The target is a DegV family protein from a Clostridiaceae bacterium.

Target sequence: MTRGTMDVIRKLSDKMPDNTKEAVINYIENTDTAIGVYNALKTKAPYLPIKLRKSGPVLAIHVGLGFVSVSYITE

Starting nanobody, numbered sequentially along the chain: QVQLVESGGGLVQAGGSLRLSCAASGSIFSPNSTGWYRQAPGKQRELVATIFFDGTTIYADSVKGRFTISRDNAKNTVYLQMNSLKPEDTAVYYCRHIDAFGFGNVSYWGQGTQVTVSS

Folding the sequences together gives this model.
Amino acid sequence: MTRGTMDVIRKLSDKMPDNTKEAVINYIENTDTAIGVYNALKTKAPYLPIKLRKSGPVLAIHVGLGFVSVSYITE
Amino acid sequence: QVQLVESGGGLVQAGGSLRLSCAASGSIFSPNSTGWYRQAPGKQRELVATIFFDGTTIYADSVKGRFTISRDNAKNTVYLQMNSLKPEDTAVYYCRHIDAFGFGNVSYWGQGTQVTVSS
Repeated sequence: MTRGTMDVIRKLSDKMPDNTKEAVINYIENTDTAIGVYNALKTKAPYLPIKLRKSGPVLAIHVGLGFVSVSYITE
Repeated sequence: QVQLVESGGGLVQAGGSLRLSCAASGSIFSPNSTGWYRQAPGKQRELVATIFFDGTTIYADSVKGRFTISRDNAKNTVYLQMNSLKPEDTAVYYCRHIDAFGFGNVSYWGQGTQVTVSS
């Protein structure tokens, strides 16, 4: 992976709140970042339920194909 | 280090099936993922399917329902069962292993195996 991709993976995974119960990784076409985030979150929290959710092309128009985000569910 | 050896590619008629194998050796750590990518002439390499250490899978939309990724942990081998093959599946298929050891996300690639689907 590129250095830029690894920096994004670290940034997204470091935002995880201590009381996280579930995470959803949202991506469009940037599967490298999504896979990296999945593995990074499992390193931090091996039993955390994680969903990988691919978003459709409407969102891509607004945020770009490289978009990845993580929604942390605390309750 | 991780070494990847791919096999199972070849020439097949449309509607046919192939099974690709990716045997991994060396120091394999968790969490990790192993997957298949493909590159057709003039196109960018694209993800086909990935299986994570915990069995979670993701697939490209274009192969869902036709391809199945699986793993045999005893053999450190990941398989791609490709059914209902189409000419647009023609590509060089690459195995990729990603090791998240220490958040490093080290990536390993196989040499690739050619899949050709004739009409």

All structures and changes in binding described here are computed predictions, not measurements.

Asn105Gln, in CDR3, is evaluated for its effect on binding, and the prediction is favorable. Asn105 touches only the target's Met1. Glutamine, one methylene longer, lies against the target's Met6 and Gly36 and hydrogen-bonds to the Gly36 backbone and to Asn39. The extra reach probably brings the amide to polar partners on the helix, outweighing a lost contact between binder Phe103 and target Thr43. This candidate becomes the baseline.

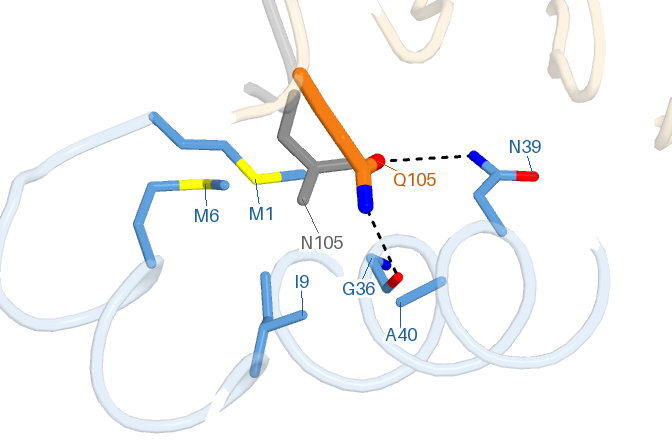
Asn105Gln near target Met1, Met6, Gly36 and Asn39, with the old side chain gray, the new one orange and target residues blue. Only one of the repeated predictions is pictured each time, with dashes for its possible hydrogen bonds; the text goes by what most predictions agree on, which may be fewer bonds.

If you make Asp54Asn in CDR2, predicted binding drops sharply. Asp54 rests against the target's Tyr38, hydrogen-bonds to it and forms a salt bridge with the target's Lys42. Asparagine has nearly the same shape but no charge, and the variant cannot be placed reliably on the target. That points to the charge as important, and Asp54 stays.

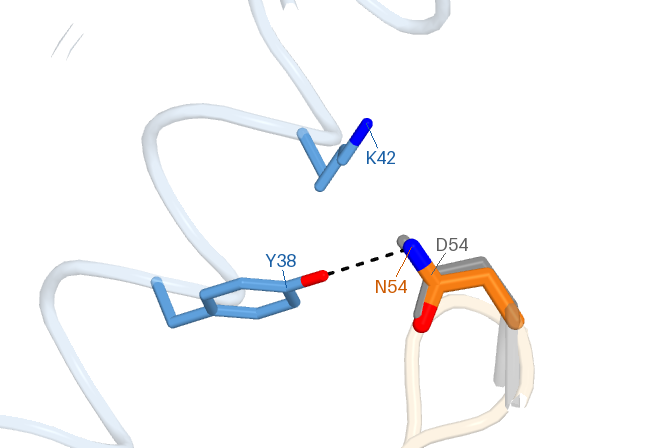
Asp54Asn with target Tyr38 and Lys42.

The Phe52Leu variant, also in CDR2, is predicted to perform far worse than the baseline. The Phe52 ring sits among the target's Ile35, Tyr38, Asn39 and Leu52. Leucine loses Asn39, while binder Thr56 lets go of target Tyr38 and binder Ile58 of target Leu52. New hydrogen bonds elsewhere do not compensate. A smaller, branched side chain seems a poor substitute for the flat ring, so the mutation is dropped.

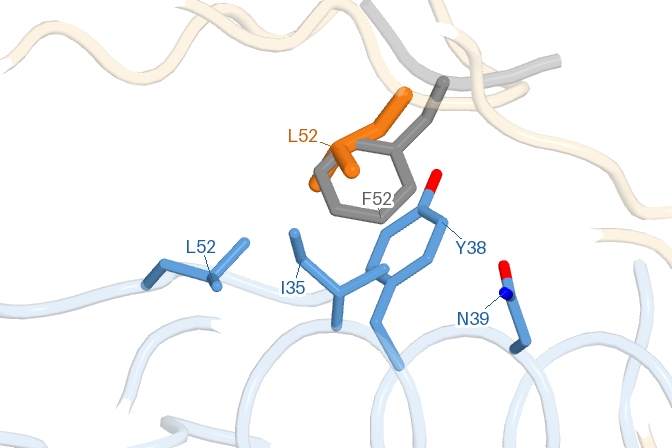
Phe52Leu with target Ile35, Tyr38, Asn39 and Leu52.

With Thr56Asn in CDR2, the modelled binder appears to hold the target more tightly. Asparagine preserves threonine's packing and hydrogen bond with the target's Tyr38 and adds a hydrogen bond to the backbone of the target's Ile50, in a strand. Linking helix and strand without giving up a contact is the likely benefit. The baseline now carries Gln105 and Asn56.

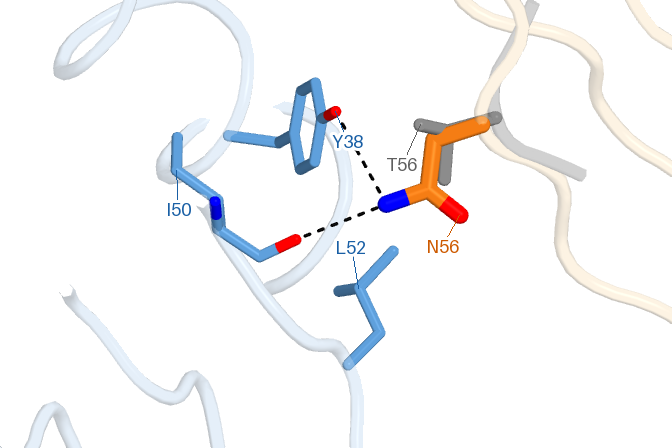
Thr56Asn with target Tyr38, Ile50 and Leu52.

With Phe52Lys in place, the binder is expected to bind much more weakly. No dependable bound arrangement emerges, so there are no new contacts to inspect. Lysine presumably suffers both from losing the ring and from bringing a charge to the oily patch around the target's Ile35 and Leu52. The baseline stands.

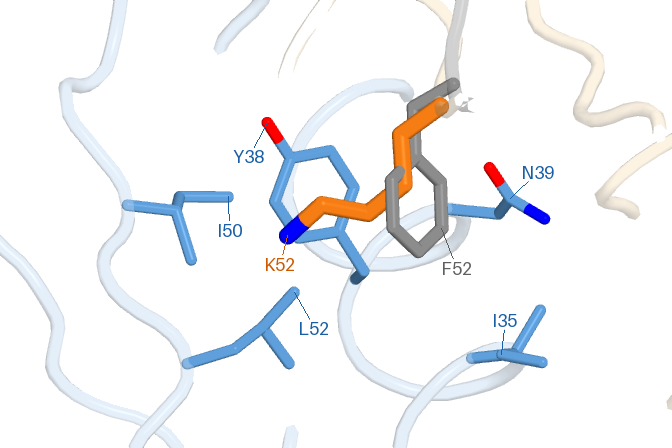
Phe52Lys laid onto the earlier design's pose, with target Ile35, Tyr38, Asn39 and Leu52.

For Asp54Pro, the computed consequence is a large loss of binding. Proline touches the target's Lys42 and hydrogen-bonds through its backbone to the target's Tyr38, but the salt bridge is gone. Among other shifts, neighboring binder Phe53 loses Lys42. As with asparagine, the missing charge is a likely cause, and proline's rigidity may add to it. The mutation is discarded.

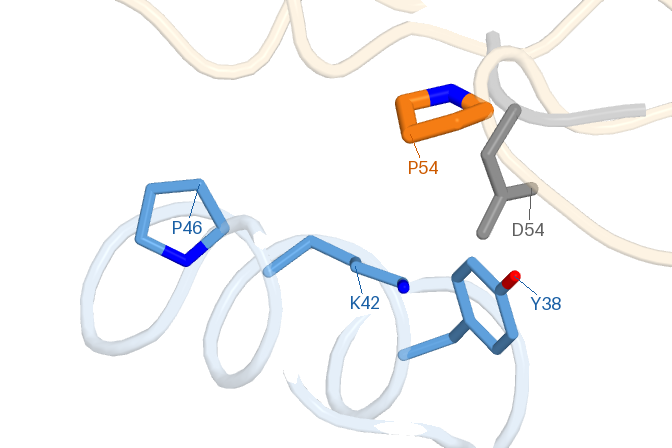
Asp54Pro with target Tyr38, Lys42 and Pro46.

Phe52Gly receives a strongly unfavorable prediction. Glycine removes the side chain that met the target's Ile35, Tyr38, Asn39 and Leu52, and the complex becomes uncertain. Since no charge or bulk is introduced, the ring itself appears to be needed. Phe52 is retained.

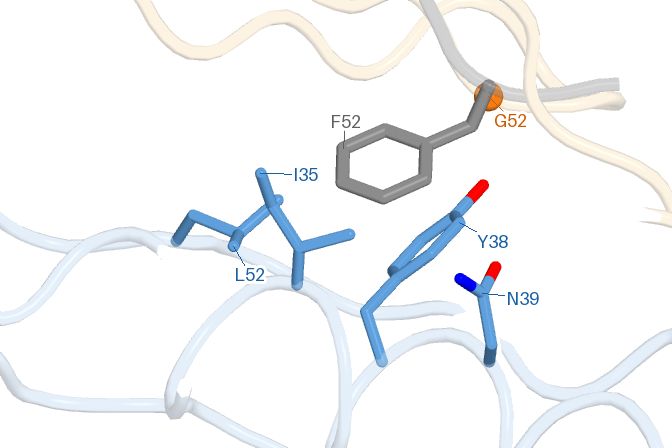
Phe52Gly with target Ile35, Tyr38, Asn39 and Leu52.

Make Ile58Leu in CDR2, and predicted binding stays about where it was. Isoleucine touches the target's Leu52, and leucine also reaches the target's Thr31 and Ile35. Further contacts form elsewhere, although binder Phe52 loses target Asn39. Either hydrophobic isomer seems to serve, which shows that additional contacts need not improve a design. The baseline keeps Ile58.

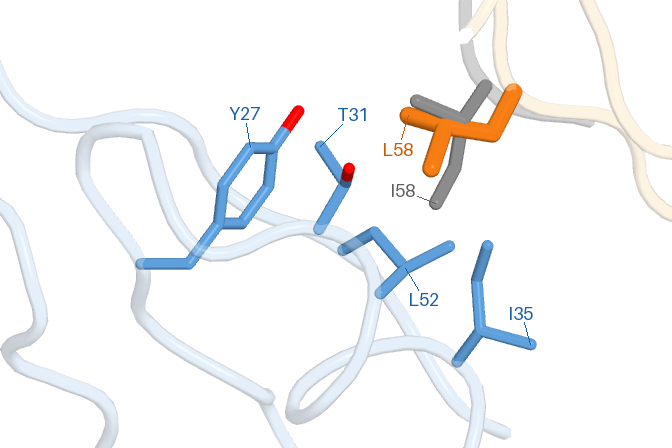
Ile58Leu with target Thr31, Ile35 and Leu52.

Against the target, the CDR3 variant Ile98Val is predicted to do worse than the baseline. Ile98 only grazes the target's Met1, Ile35 and Asn39, and the shorter valine grazes just Asn39. Binder Phe52 and Ala100 both lose Asn39, though binder Pro31 gains it. Isoleucine may help seat its neighbors despite its own light contact, and it stays.

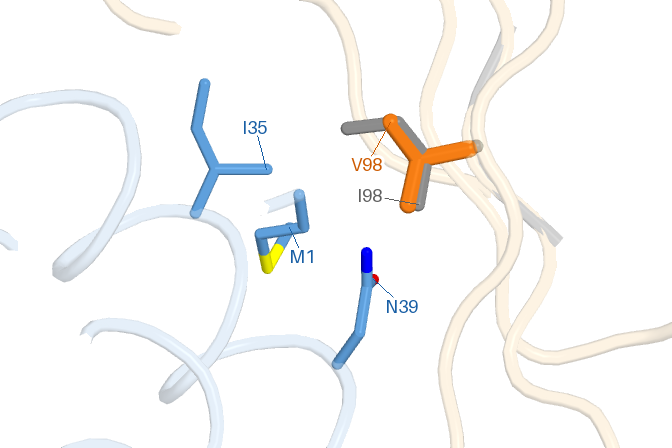
Ile98Val with target Met1, Ile35 and Asn39.

With Pro31Val in CDR1, the binder appears to bind more tightly in the prediction. In the baseline, Pro31 lies against the target's Lys42 and Thr43, and valine covers these along with Asn39. Its small, branched side chain may fit the helix surface better, or freeing the backbone from the proline ring may help the loop settle. Val31 joins Asn56 and Gln105 in the baseline.

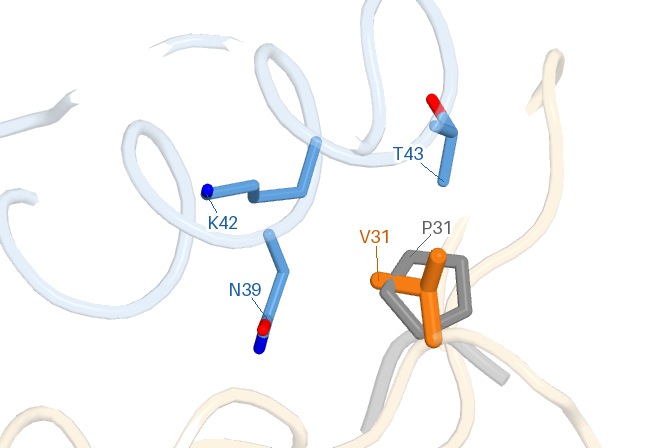
Pro31Val with target Asn39, Lys42 and Thr43.

Once Asp54Leu is in place, the binder is expected to bind far less well. Leucine's side chain can neither hydrogen-bond to the target's Tyr38 nor pair with its Lys42, and no trustworthy binding mode is found. Like asparagine and proline, it lacks the negative charge this site seems to need. The baseline is unchanged.

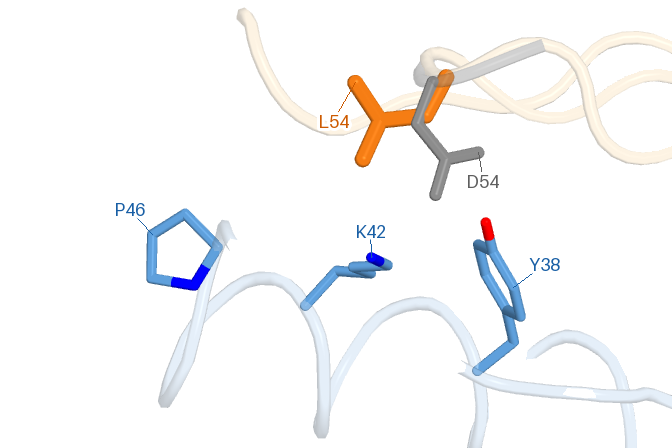
Asp54Leu with target Tyr38, Lys42 and Pro46.

The consequence of Phe52Arg is that modelled binding worsens greatly. The variant's position on the target is unresolved. Arginine has a flat end group, but it is charged and strongly hydrated, probably a poor match for the target's Ile35 and Leu52. It is not adopted.

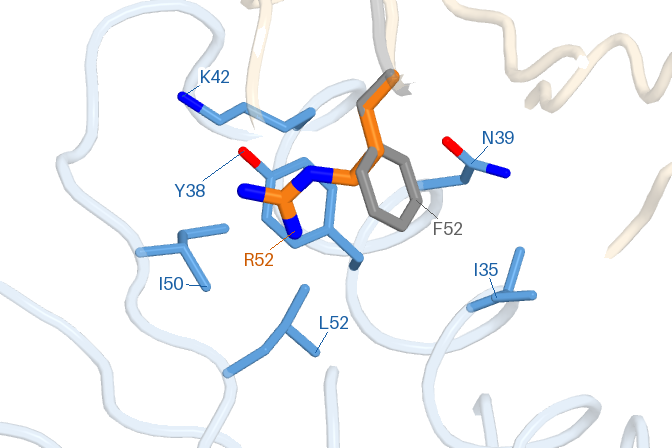
Phe52Arg laid onto the earlier design's pose, with target Ile35, Tyr38, Lys42 and Leu52.

Arg96Val, in CDR3, is evaluated next, and the predicted effect is very unfavorable. Arg96 forms a salt bridge with the target's Asp32. Valine has neither the reach nor the charge for this, and the variant finds no convincing way to dock. The ion pair may be an anchor, although arginine could also support the loop's shape. Arg96 remains.

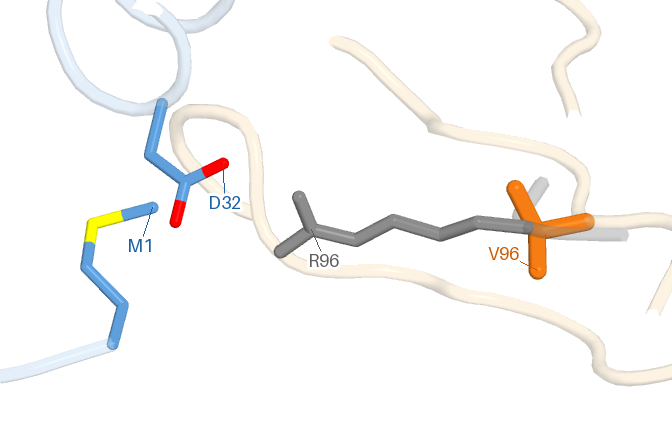
Arg96Val with target Met1 and Asp32.

If you introduce Asn32Leu in CDR1, predicted binding goes down. Asn32 just brushes the target's Asn39, whereas leucine sits firmly against it, and binder Gln105 regains a hydrogen bond to that residue. However, adjacent binder Val31 loses the target's Asn39, Lys42 and Thr43. The local gain seems to displace a more useful neighbor, and the mutation is left out.

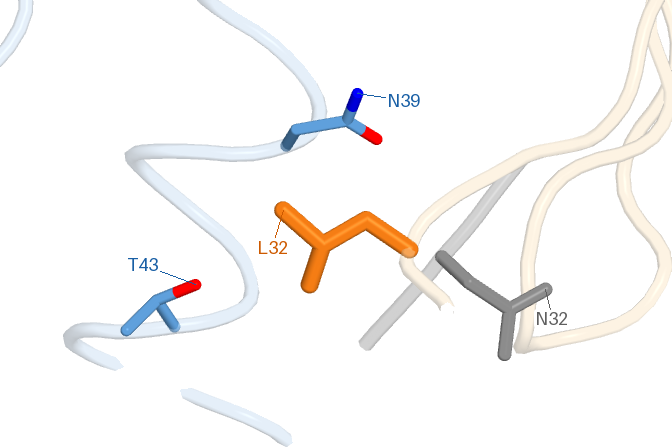
Asn32Leu with target Asn39 and Thr43.

The CDR3 variant Phe101Pro performs on par with the baseline in the prediction. Both side chains only skim the target's Thr43. Binder Ala100 gains a backbone hydrogen bond to Thr43 while binder Val31 loses touch with it, perhaps an even trade. This ring appears dispensable, but with no gain the baseline keeps Phe101.

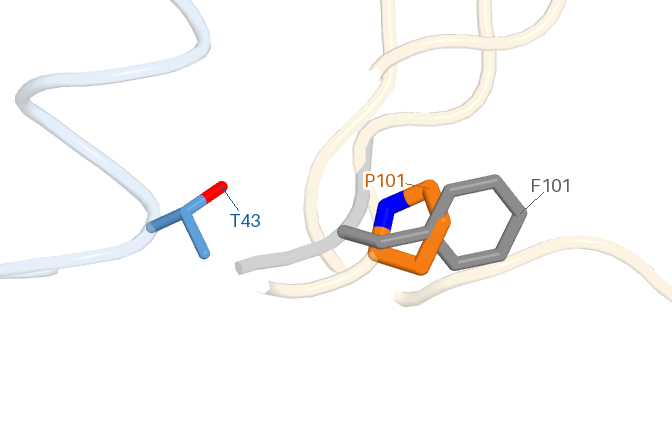
Phe101Pro with target Thr43.

With Phe29Ser in CDR1, the modelled binder appears to bind about as tightly as before. Neither residue makes lasting contact with the target, which probably explains why so large a change in size and polarity matters so little. It is not carried forward.

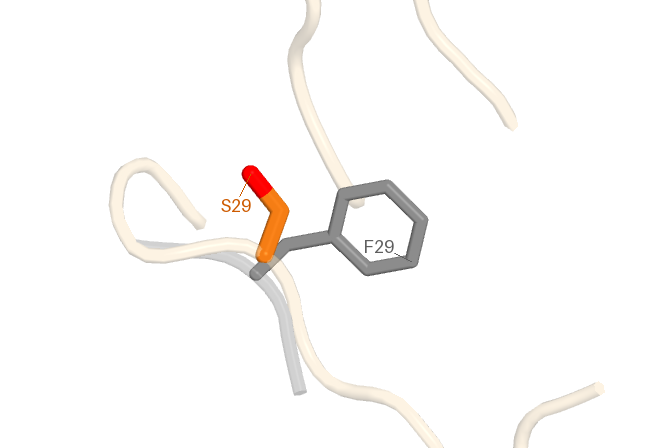
Phe29Ser, with no target residue close enough to be drawn.

With Phe52Tyr in place, binding is expected to be much weaker. Tyrosine keeps the ring and adds only a hydroxyl, yet no reliable complex results. The site formed by the target's Ile35, Tyr38, Asn39 and Leu52 may have no room or partner for that group. Together with the other substitutions here, this suggests a need for both phenylalanine's shape and its nonpolar character. Phe52 stays.

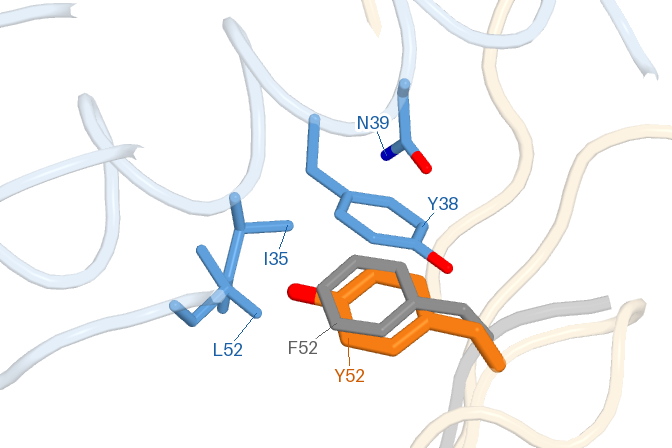
Phe52Tyr with target Ile35, Tyr38, Asn39 and Leu52.

For Thr50Tyr in CDR2, the computed result is that binding worsens. Tyrosine touches the target's Ile35 just as threonine does. Binder Ile58 gains target Ile35 and binder Gln105 a hydrogen bond to target Asn39, but binder Val31 loses the target's Asn39, Lys42 and Thr43. The larger ring may shift how the nanobody sits, though the contacts do not show how. Thr50 is kept.

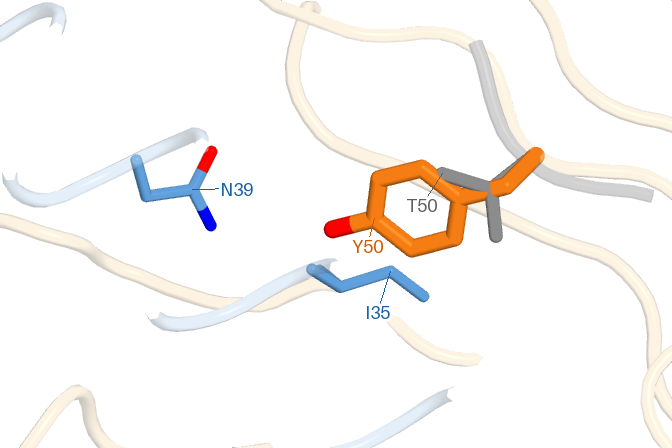
Thr50Tyr with target Ile35 and Asn39.

The best design overall is Pro31Val/Thr56Asn/Asn105Gln. It is predicted to bind far better than the starting nanobody, and its interface is modelled with confidence.

Final sequence: QVQLVESGGGLVQAGGSLRLSCAASGSIFSVNSTGWYRQAPGKQRELVATIFFDGNTIYADSVKGRFTISRDNAKNTVYLQMNSLKPEDTAVYYCRHIDAFGFGQVSYWGQGTQVTVSS

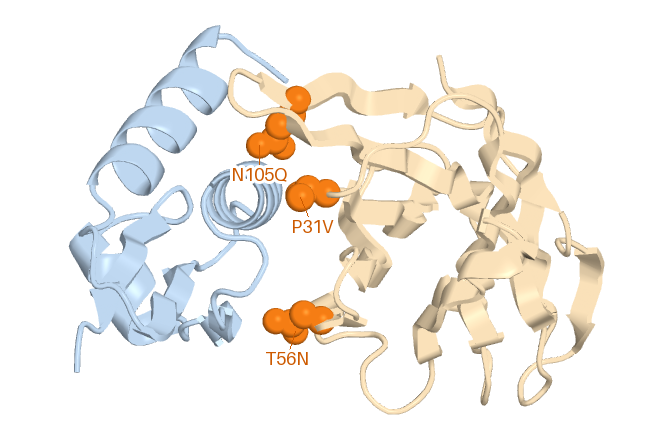
The whole final complex, with the target pale blue, the binder pale orange and the side chains that differ from the start as orange spheres.

For this target, the predictions favor a binder that covers the helix from Thr31 to Thr43 and the strand beside it. Binder position 52 needs phenylalanine, set among the target's Ile35, Tyr38, Asn39 and Leu52. Charge pairs support it, with binder Asp54 facing target Lys42 and binder Arg96 facing target Asp32. Binder Asp61 also pairs with target Lys54, though its importance is untested.

Around that core, the predictions favor amides that reach the target's backbone: binder Asn56 to Ile50, and binder Gln105 to Gly36. They also favor valine at binder position 31, against the target's Asn39, Lys42 and Thr43. Binder position 58 accepts isoleucine or leucine, and positions 29 and 101 tolerate the changes tried. The predictions argue against replacing the binder's Phe52, even with tyrosine, removing the charge at 54 or 96, shortening Ile98, or placing bulkier side chains at 32 or 50 that cost Val31 its hold on the helix.